# Reading an antibody interface on an Acinetobacter Cro/CI family regulator

The target, a Cro/CI family transcriptional regulator from Acinetobacter (possibly one domain of it): MSTSQIDEVVSYFGSQRKTATALDITQPTVNHMVSTGQVSVKSALIIQKRTNGKFKALDLCPELKNYFTELTVA

The starting antibody Fv: VH: QVQLVQSGAEVKKPGASVKVSCKGSGYTFTPYVIHWVRQAPGQRLEWIGEINFKVIVPKYNQKFKGRVTLTVDISASTAYMELSSLRSEDTAVYYCARMNYYGSPRLDIWGQGTLVTVSS VL: DVVMTQSPLSLPVTPGEPASISCRSSQSVVSSSGSNELNWYLQKPGQSPQLLIYGVSNRASGVPDRFSGSGSGTDFTLKISRVEAEDVGVYYCMQDRFYPYTFGQGTKVEIK

The two are predicted to dock like this:
């Protein structure tokens, strides 16, 4: 199977522990993302920011597009 | 003017180390990732590594097996590449280049290059 | 490592004629978002490389429209519709999908 984007993020930082440190989040949060393949909006935005856009929030969390659409409707 | 200015040419003996600097000017330095690329005489371009300034996270080409260290001085807008245990095959022109993954062109600005000559 | 293979390695051209350079990767360079991470650089004699094309087909700022890129997956092409004297130099394709990032061998374009 193809490697998921969150697996690529962890590989970019070197380990789950290093990822947690670099993103200023807990390792259980990183492990949850890896085990489920699901990345929250908050985590997706943090990852995009800390990687200077190498990993895009919209790719990590496709649902984010829906939030932008609802914000502009308001 | 947006530019990357590198330190001058170096002549080294085998076993020594070299540290090349790359100073950015004319743009906000920290959103970009600095990449290092070398070119031995008559050879293709070869990627050495990159450093992300937001988290100071280097990525290295494993070919160099821990001989390369990438660092940054953010207050000086300067990136550094240090290559240790130099060999004659490390003779090359070393370039830095910037990259921003946010829809921007890849490696759009390159430094002028730094010739490193390793001779016994 | 992803091996990038260019052909031809030497390309003598008559000014005003088209030129075409092939680049093949040893594995697909399609990102998880579906974009192809393939770029083209020109290194003119005595100069640093300069970006020509990024993301397969997007011309960098200031690059003339006689340069175009195409392809997907593993097979990519750079075309110059009418070669001019200032186009001489070595052309490199480069993938930035997988670490380590890798370049092709280069294609030397020269006026015959």

The site spans two stretches of the target. One includes Gln5 and the helical residues Glu8, Ser11, Tyr12 and Phe13. The other runs from helical Lys49 and Arg50 into a loop bearing Asn52, Gly53, Lys54 and Lys56.

The prefixes H: and L: mark the antibody's heavy and light chains, each numbered sequentially, and residues without a prefix belong to the target. Every structure and outcome here is computed, and none has been measured in a laboratory. Each mutant is built from, and compared with, the best design so far, called the working design.

## 1. H:Glu50→Ile / H:Asn52→Gln

In CDR-H2, H:Glu50 grazes Tyr12, while H:Asn52 hydrogen-bonds to Tyr12, target Asn52 and the Arg50 backbone. What follows from removing the acid and lengthening the amide?

The mutant underperforms in silico, and no reliable pose emerges. Glutamine's extra carbon may misplace an amide that serves several partners, although the isoleucine could also be responsible.

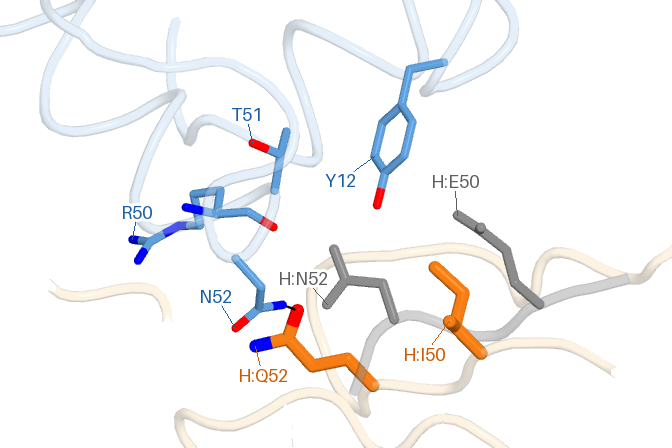
H:Glu50→Ile / H:Asn52→Gln near target Tyr12, Arg50 and Asn52, with old side chains gray, new ones orange and target residues blue. The close-ups each come from a single predicted structure, whose polar contacts are dashed; the text follows the consensus of the predictions, so the two can differ.

## 2. H:Lys59→Arg / H:Tyr102→Asn

H:Lys59 in CDR-H2 lies against Tyr12 and hydrogen-bonds to its backbone. H:Tyr102 in CDR-H3 bonds to the Gln48 backbone and covers target Gln48, Asn52 and Gly53. How do arginine and asparagine compare?

The calculation disfavors them and leaves the docking uncertain. Arginine keeps the positive charge, so the missing aromatic surface is a plausible cause, but neither swap is tested alone.

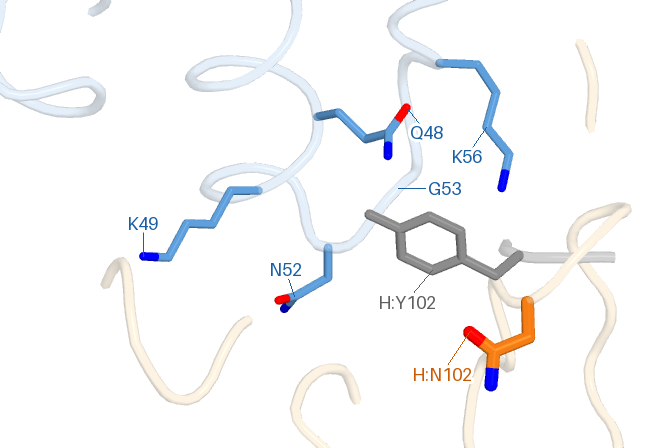
H:Tyr102→Asn beside target Gln48, Asn52 and Gly53.

## 3. H:Pro31→Asp / H:Pro58→Ile

H:Pro31 in CDR-H1 only brushes target Asn52, and H:Pro58 in CDR-H2 has no lasting contact. Does replacing these prolines matter?

This mutant outperforms the start in silico and becomes the working design. The new residues touch the target as little as the old ones, and H:Lys54 stops resting on target Asn52, so contacts do not explain the gain. Proline restricts the backbone, which makes altered loop shape one possibility.

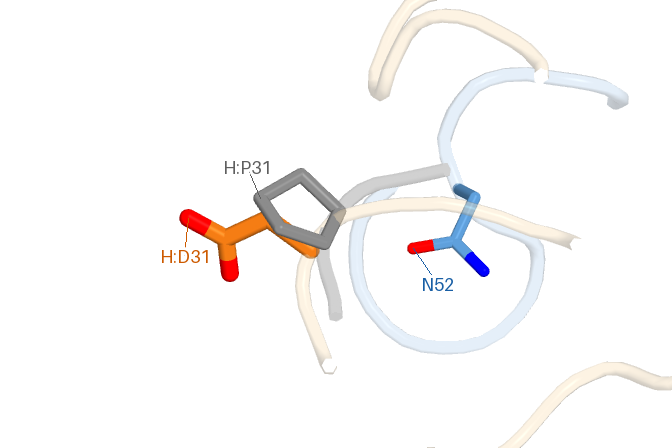
H:Pro31→Asp next to target Asn52.

## 4. H:Asp31→Gly / L:Ser32→Phe

H:Asp31 skims target Asn52, and L:Ser32 in CDR-L1 rests on Gln5. What happens when the first loses its side chain and the second gains a ring?

The pair is strongly disfavored by the calculation, with no dependable pose. Phenylalanine cannot hydrogen-bond through its side chain to the polar patch around Gln5, and glycine may loosen CDR-H1.

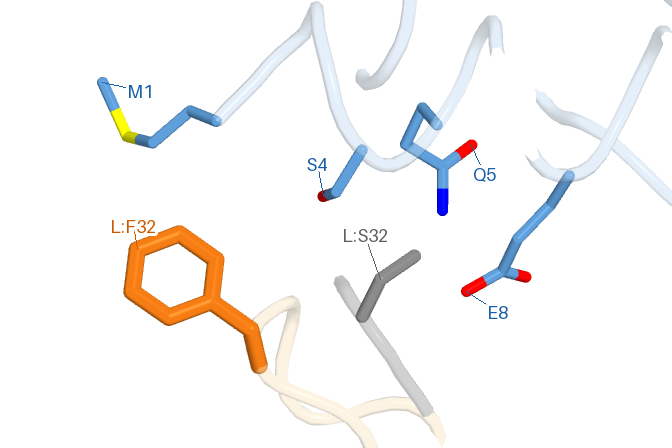
L:Ser32→Phe, overlaid on the earlier design's pose, near target Gln5 and Glu8.

## 5. H:Lys59→Tyr / L:Tyr99→Trp

H:Lys59 now bonds to the backbones of Ser11 and Tyr12, while L:Tyr99 in CDR-L3 leans on Lys54. How does added aromatic bulk fare?

It underperforms by a wide margin in silico, and the antibody cannot be placed with confidence. Tyrosine may fail to reproduce lysine's backbone bonds, or tryptophan may fit poorly beside Lys54.

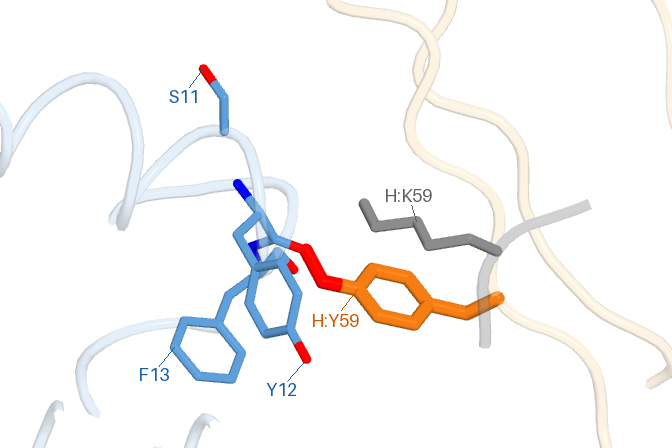
H:Lys59→Tyr with target Ser11, Tyr12 and Phe13.

## 6. H:Val55→Leu / H:Tyr102→Ala

H:Val55 in CDR-H2 sits against Phe13 and Arg50, and H:Tyr102 against Gln48 and Gly53. What comes of enlarging one and trimming the other?

The calculation heavily disfavors this mutant and gives no trustworthy contacts. Alanine probably gives up the surface that the tyrosine ring provides, while leucine may be too long for valine's niche.

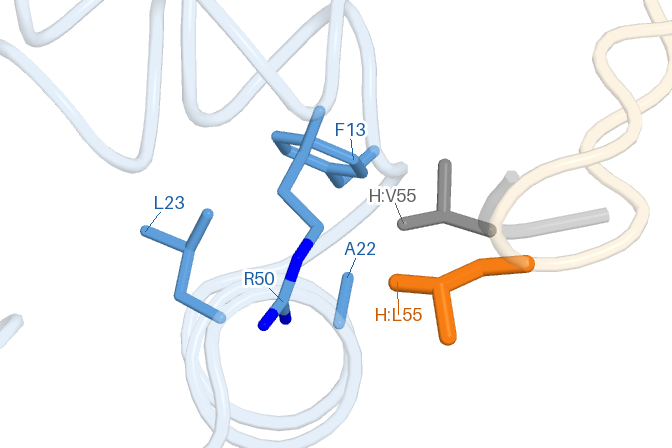
H:Val55→Leu, placed on the earlier design's pose, among target Phe13, Ala22, Leu23 and Arg50.

## 7. H:Asp31→Tyr / H:Tyr101→Ser

H:Asp31 lightly touches target Asn52, and H:Tyr101 in CDR-H3 currently just grazes that residue and Gly53. What is the effect of adding a tyrosine to one loop and taking one from the other?

The mutant underperforms in silico. H:Tyr31 remains peripheral, and H:Ser101 actually settles against target Asn52 and Gly53. These contacts do not account for the decline: closer local packing need not mean a better design.

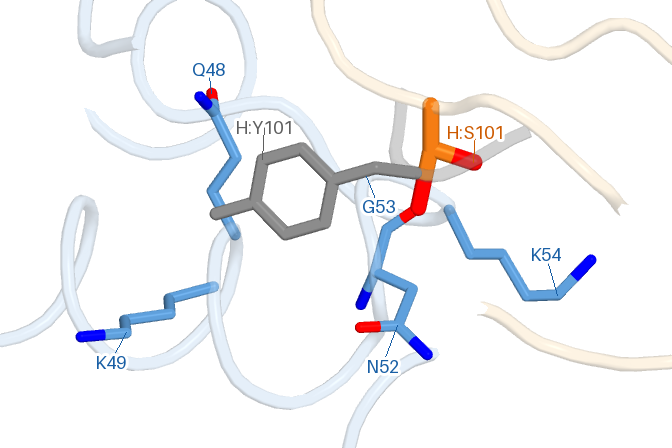
H:Tyr101→Ser near target Asn52, Gly53 and Lys54.

## 8. H:Asn52→Gln / H:Val57→Met

H:Asn52 links Tyr12, target Asn52 and the Arg50 backbone, while its CDR-H2 neighbor H:Val57 nestles against Tyr12 and Phe13. How do longer side chains of similar chemistry perform?

They are sharply disfavored by the calculation, and the pose is unresolved. Both mutants carrying H:Gln52 fall behind, suggesting that reach matters here, though methionine could also crowd the aromatic pair.

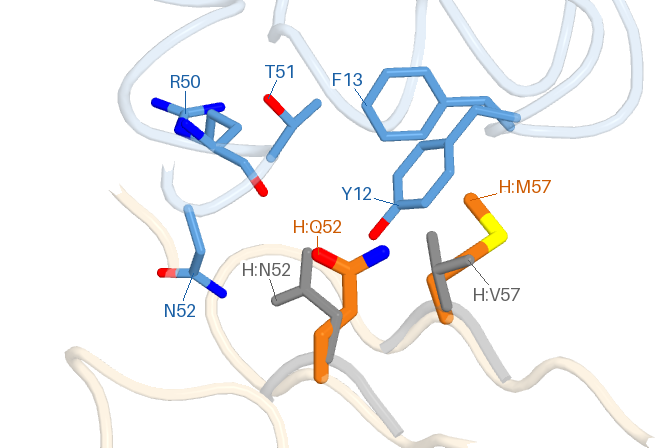
H:Asn52→Gln / H:Val57→Met, overlaid on the earlier design's pose, with target Tyr12, Phe13, Arg50 and Asn52.

## 9. H:Tyr102→Leu / L:Ser32→Thr

H:Tyr102 covers Gln48 and Gly53, and L:Ser32 meets Gln5. Can leucine and threonine stand in for them?

In silico, the pair underperforms and yields no convincing pose. Leucine is hydrophobic but lacks tyrosine's flat ring and hydroxyl, as do the other replacements tried there. Threonine's added methyl group may contribute too.

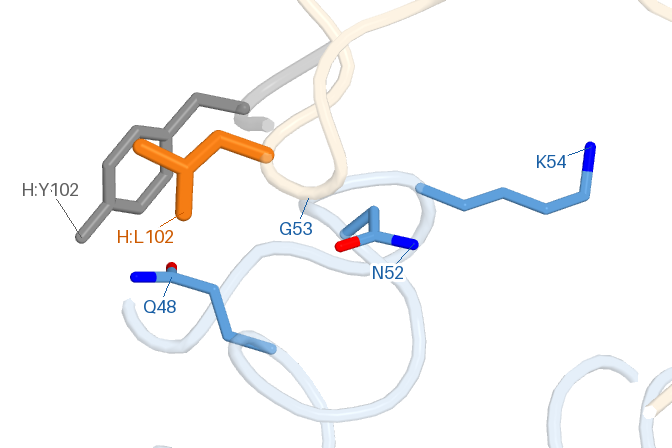
H:Tyr102→Leu, set on the earlier design's pose, beside target Gln48, Asn52 and Gly53.

## 10. H:Val33→Leu / L:Arg97→Ser

H:Val33 in CDR-H1 presses on target Asn52, and L:Arg97 in CDR-L3 forms a salt bridge with Glu8. Where do a larger hydrophobe and a small neutral residue leave the design?

It underperforms severely in silico, without a reliable docking. Serine cannot form the salt bridge, a likely cost, and leucine may suit the polar asparagine poorly.

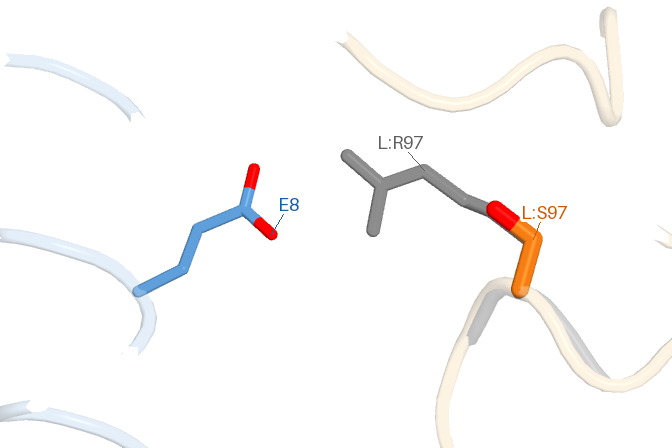
L:Arg97→Ser, overlaid on the earlier design's pose, with target Glu8.

## 11. H:Tyr101→Ile / L:Ser32→Gly

H:Tyr101 brushes target Asn52 and Gly53, while L:Ser32 lies against Gln5. What do isoleucine and glycine do here?

The calculation strongly disfavors the combination and settles on no clear pose. Glycine removes the side chain that meets Gln5, and isoleucine, which branches close to the backbone, might reshape CDR-H3.

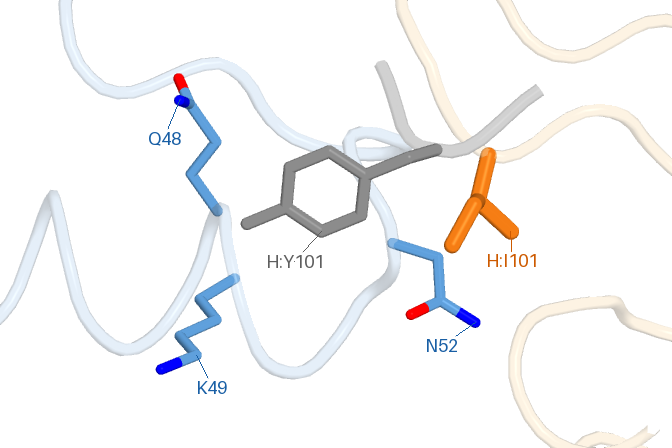
H:Tyr101→Ile near target Gln48, Lys49 and Asn52.

## 12. H:Tyr101→Val / L:Tyr99→Ile

Both tyrosines face the same target loop, H:Tyr101 skimming Asn52 and Gly53 and L:Tyr99 resting on Lys54. How do branched aliphatic residues compare?

They underperform greatly in silico, and their contacts are uncertain. Flat rings with polar tips may suit this loop better than purely greasy side chains, but the two effects cannot be separated.

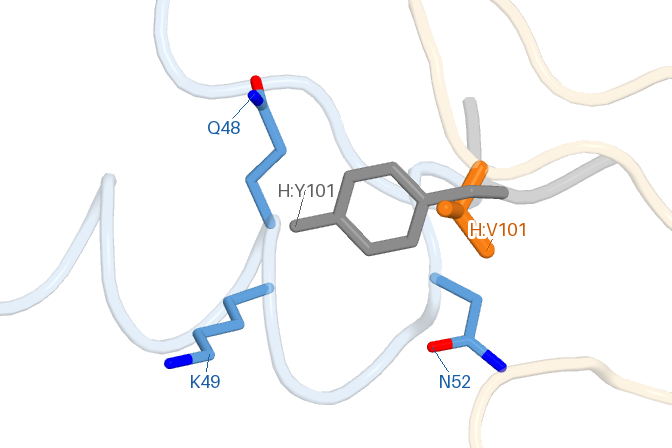
H:Tyr101→Val with target Gln48, Lys49 and Asn52.

## 13. H:Tyr32→His / H:Phe53→Pro

H:Tyr32 in CDR-H1 hardly reaches target Asn52, and H:Phe53 in CDR-H2 makes no consistent contact. What results from exchanging these aromatics?

The mutant is strongly favored by the calculation, and both swaps enter the working design. Each new residue only grazes target Asn52. Elsewhere, H:Lys54 gains a hydrogen bond to the Lys49 backbone, while H:Val55 loses its packing against Phe13 and L:Tyr99 against Lys54. Proline may hold CDR-H2 in a shape that positions H:Lys54, although histidine could share the credit.

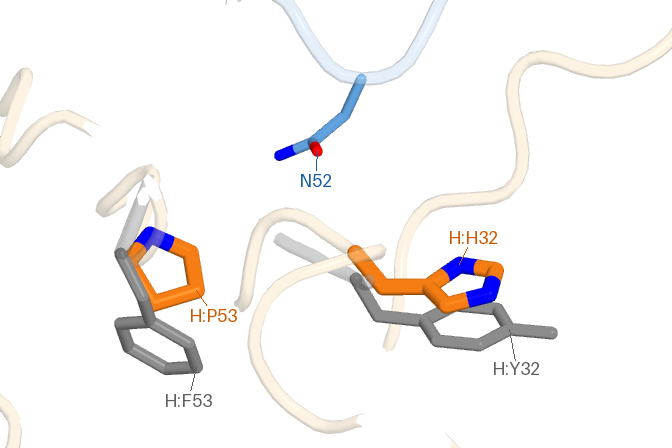
H:Tyr32→His / H:Phe53→Pro beside target Asn52.

## 14. H:Glu50→Tyr / H:Asn52→Ser

H:Glu50 still brushes Tyr12, and H:Asn52 still bonds to Tyr12, target Asn52 and the Arg50 backbone. What about a ring at the first position and a shorter polar group at the second?

This mutant underperforms markedly in silico, with no credible pose. Serine may be too short for a network where glutamine seems too long, though tyrosine might also crowd the site.

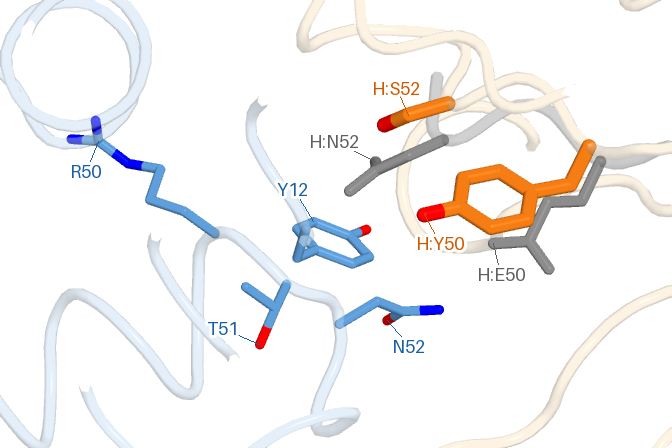
H:Glu50→Tyr / H:Asn52→Ser near target Tyr12, Arg50 and Asn52.

## 15. H:Val33→Thr / H:Lys59→Trp

H:Val33 now only skims target Asn52. H:Lys59 lies along Tyr12 and bonds to the Ser11 and Tyr12 backbones. How are threonine and tryptophan received?

The calculation has no clear preference, so the working design stays unchanged. H:Thr33 remains a light contact. H:Trp59 keeps both interactions with Tyr12 but loses the Ser11 bond, while the H:Thr30 backbone gains one to target Asn52. These changes may offset each other.

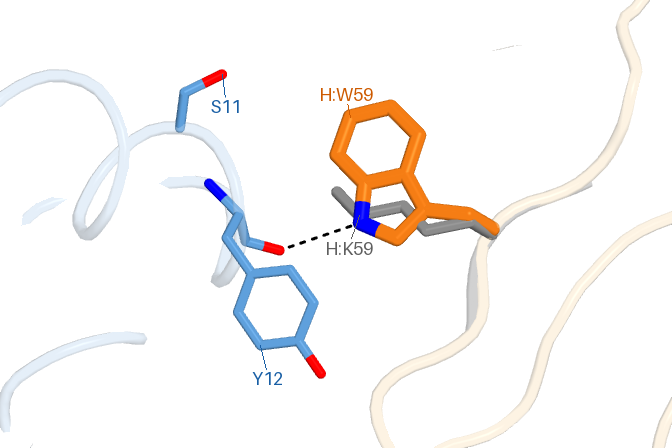
H:Lys59→Trp with target Ser11 and Tyr12.

## 16. H:Lys54→Asn / H:Val55→Leu

H:Lys54 bonds to the Lys49 backbone and target Asn52, and both it and H:Val55 lean on Arg50. What happens when this part of CDR-H2 is altered?

The result is disfavored by the calculation. Neither new residue keeps a stable contact, and H:Asn52 loses its bond to Tyr12. The backbones of H:Thr30 and H:Asp31 gain bonds to target Asn52, and H:Ile56 meets Phe13, apparently without making up the difference. Lysine's reach and valine's compactness may both matter.

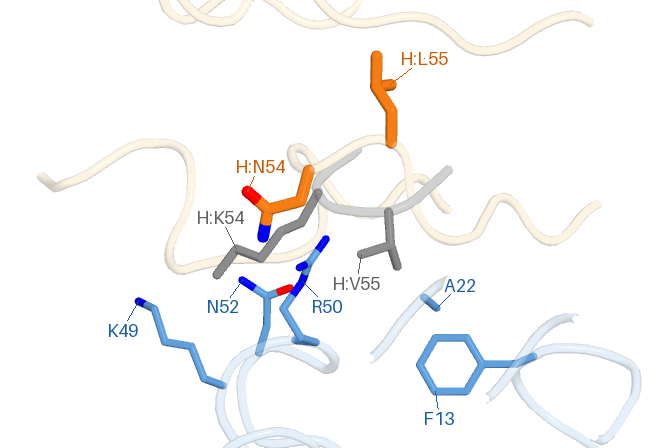
H:Lys54→Asn / H:Val55→Leu among target Phe13, Lys49, Arg50 and Asn52.

## 17. H:Asp31→Ser / L:Ser32→Thr

H:Asp31 just touches target Asn52, while L:Ser32 now hydrogen-bonds to Gln5 and Glu8. What do two small hydroxyl-bearing replacements bring?

The mutant underperforms by a large margin in silico. H:Ser31 stays peripheral, L:Thr32 bonds to Gln5 but no longer to Glu8, and H:Val55 regains Phe13. The lost Glu8 bond may contribute, but such modest shifts do not fully explain the drop.

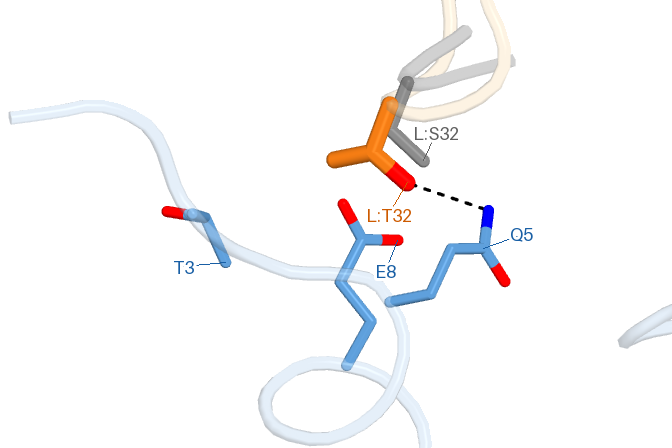
L:Ser32→Thr near target Thr3, Gln5 and Glu8.

## 18. H:Val33→Asp / L:Ser32→His

H:Val33 grazes target Asn52, and L:Ser32 bonds to Gln5 and Glu8. How do an acid and an imidazole ring fare in their places?

Together they outperform the working design in silico and are kept. H:Asp33 and the H:Thr30 backbone now hydrogen-bond to target Asn52, which gives up its bond with H:Asn52. L:His32 lies against Gln5 and Glu8 and bonds to Glu8, and L:Tyr99 returns to Lys54. Both swaps plausibly help, aspartate by pairing with an amide and histidine by adding surface while staying polar.

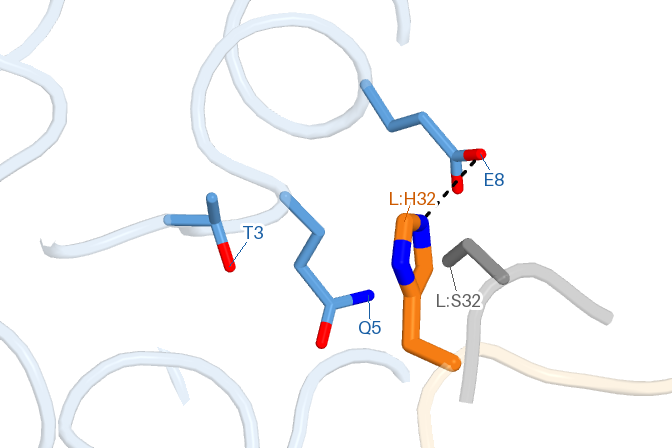
L:Ser32→His near target Thr3, Gln5 and Glu8.

## What this target wants from a binder

The best design overall is mutant 18: VH: QVQLVQSGAEVKKPGASVKVSCKGSGYTFTDHDIHWVRQAPGQRLEWIGEINPKVIVIKYNQKFKGRVTLTVDISASTAYMELSSLRSEDTAVYYCARMNYYGSPRLDIWGQGTLVTVSS VL: DVVMTQSPLSLPVTPGEPASISCRSSQSVVSHSGSNELNWYLQKPGQSPQLLIYGVSNRASGVPDRFSGSGSGTDFTLKISRVEAEDVGVYYCMQDRFYPYTFGQGTKVEIK

It carries H:Pro31→Asp / H:Tyr32→His / H:Val33→Asp / H:Phe53→Pro / H:Pro58→Ile / L:Ser32→His. It far outperforms the start in silico, and its interface is predicted with confidence.

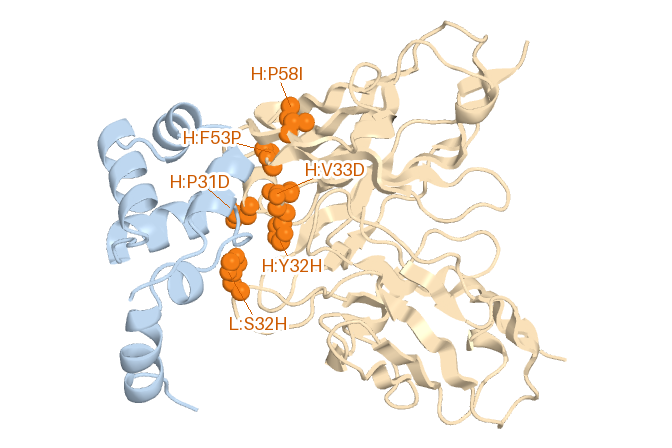
The whole final complex, with the target pale blue, the binder pale orange and side chains that differ from the start as orange spheres.

The predictions favor well-placed polar groups around target Asn52 and the nearby backbone: aspartate at H:33, asparagine at H:52 to bridge Tyr12 and Arg50, and a long lysine at H:54 to reach Lys49. Compact valines suit H:55, against Arg50, and H:57, against Tyr12 and Phe13. H:59 appears to need both packing and a backbone bond at Tyr12, which lysine or tryptophan can supply.

On the light chain, the modelled interface engages Glu8 through positively charged L:Arg97 and polar L:His32. Tyrosines at L:99, L:101 and H:101 surround target Lys54. The predictions also favor H:Asp31 with H:Ile58, and H:His32 with H:Pro53, which make little contact and may act through loop shape.

Because all swaps come in pairs, lessons about single positions remain inferences. With that limit, the predictions argue against resizing H:Asn52, lengthening the CDR-H2 valines, removing the Glu8 salt bridge, putting phenylalanine, glycine or threonine at L:32, or replacing the tyrosines at H:101, H:102 and L:99.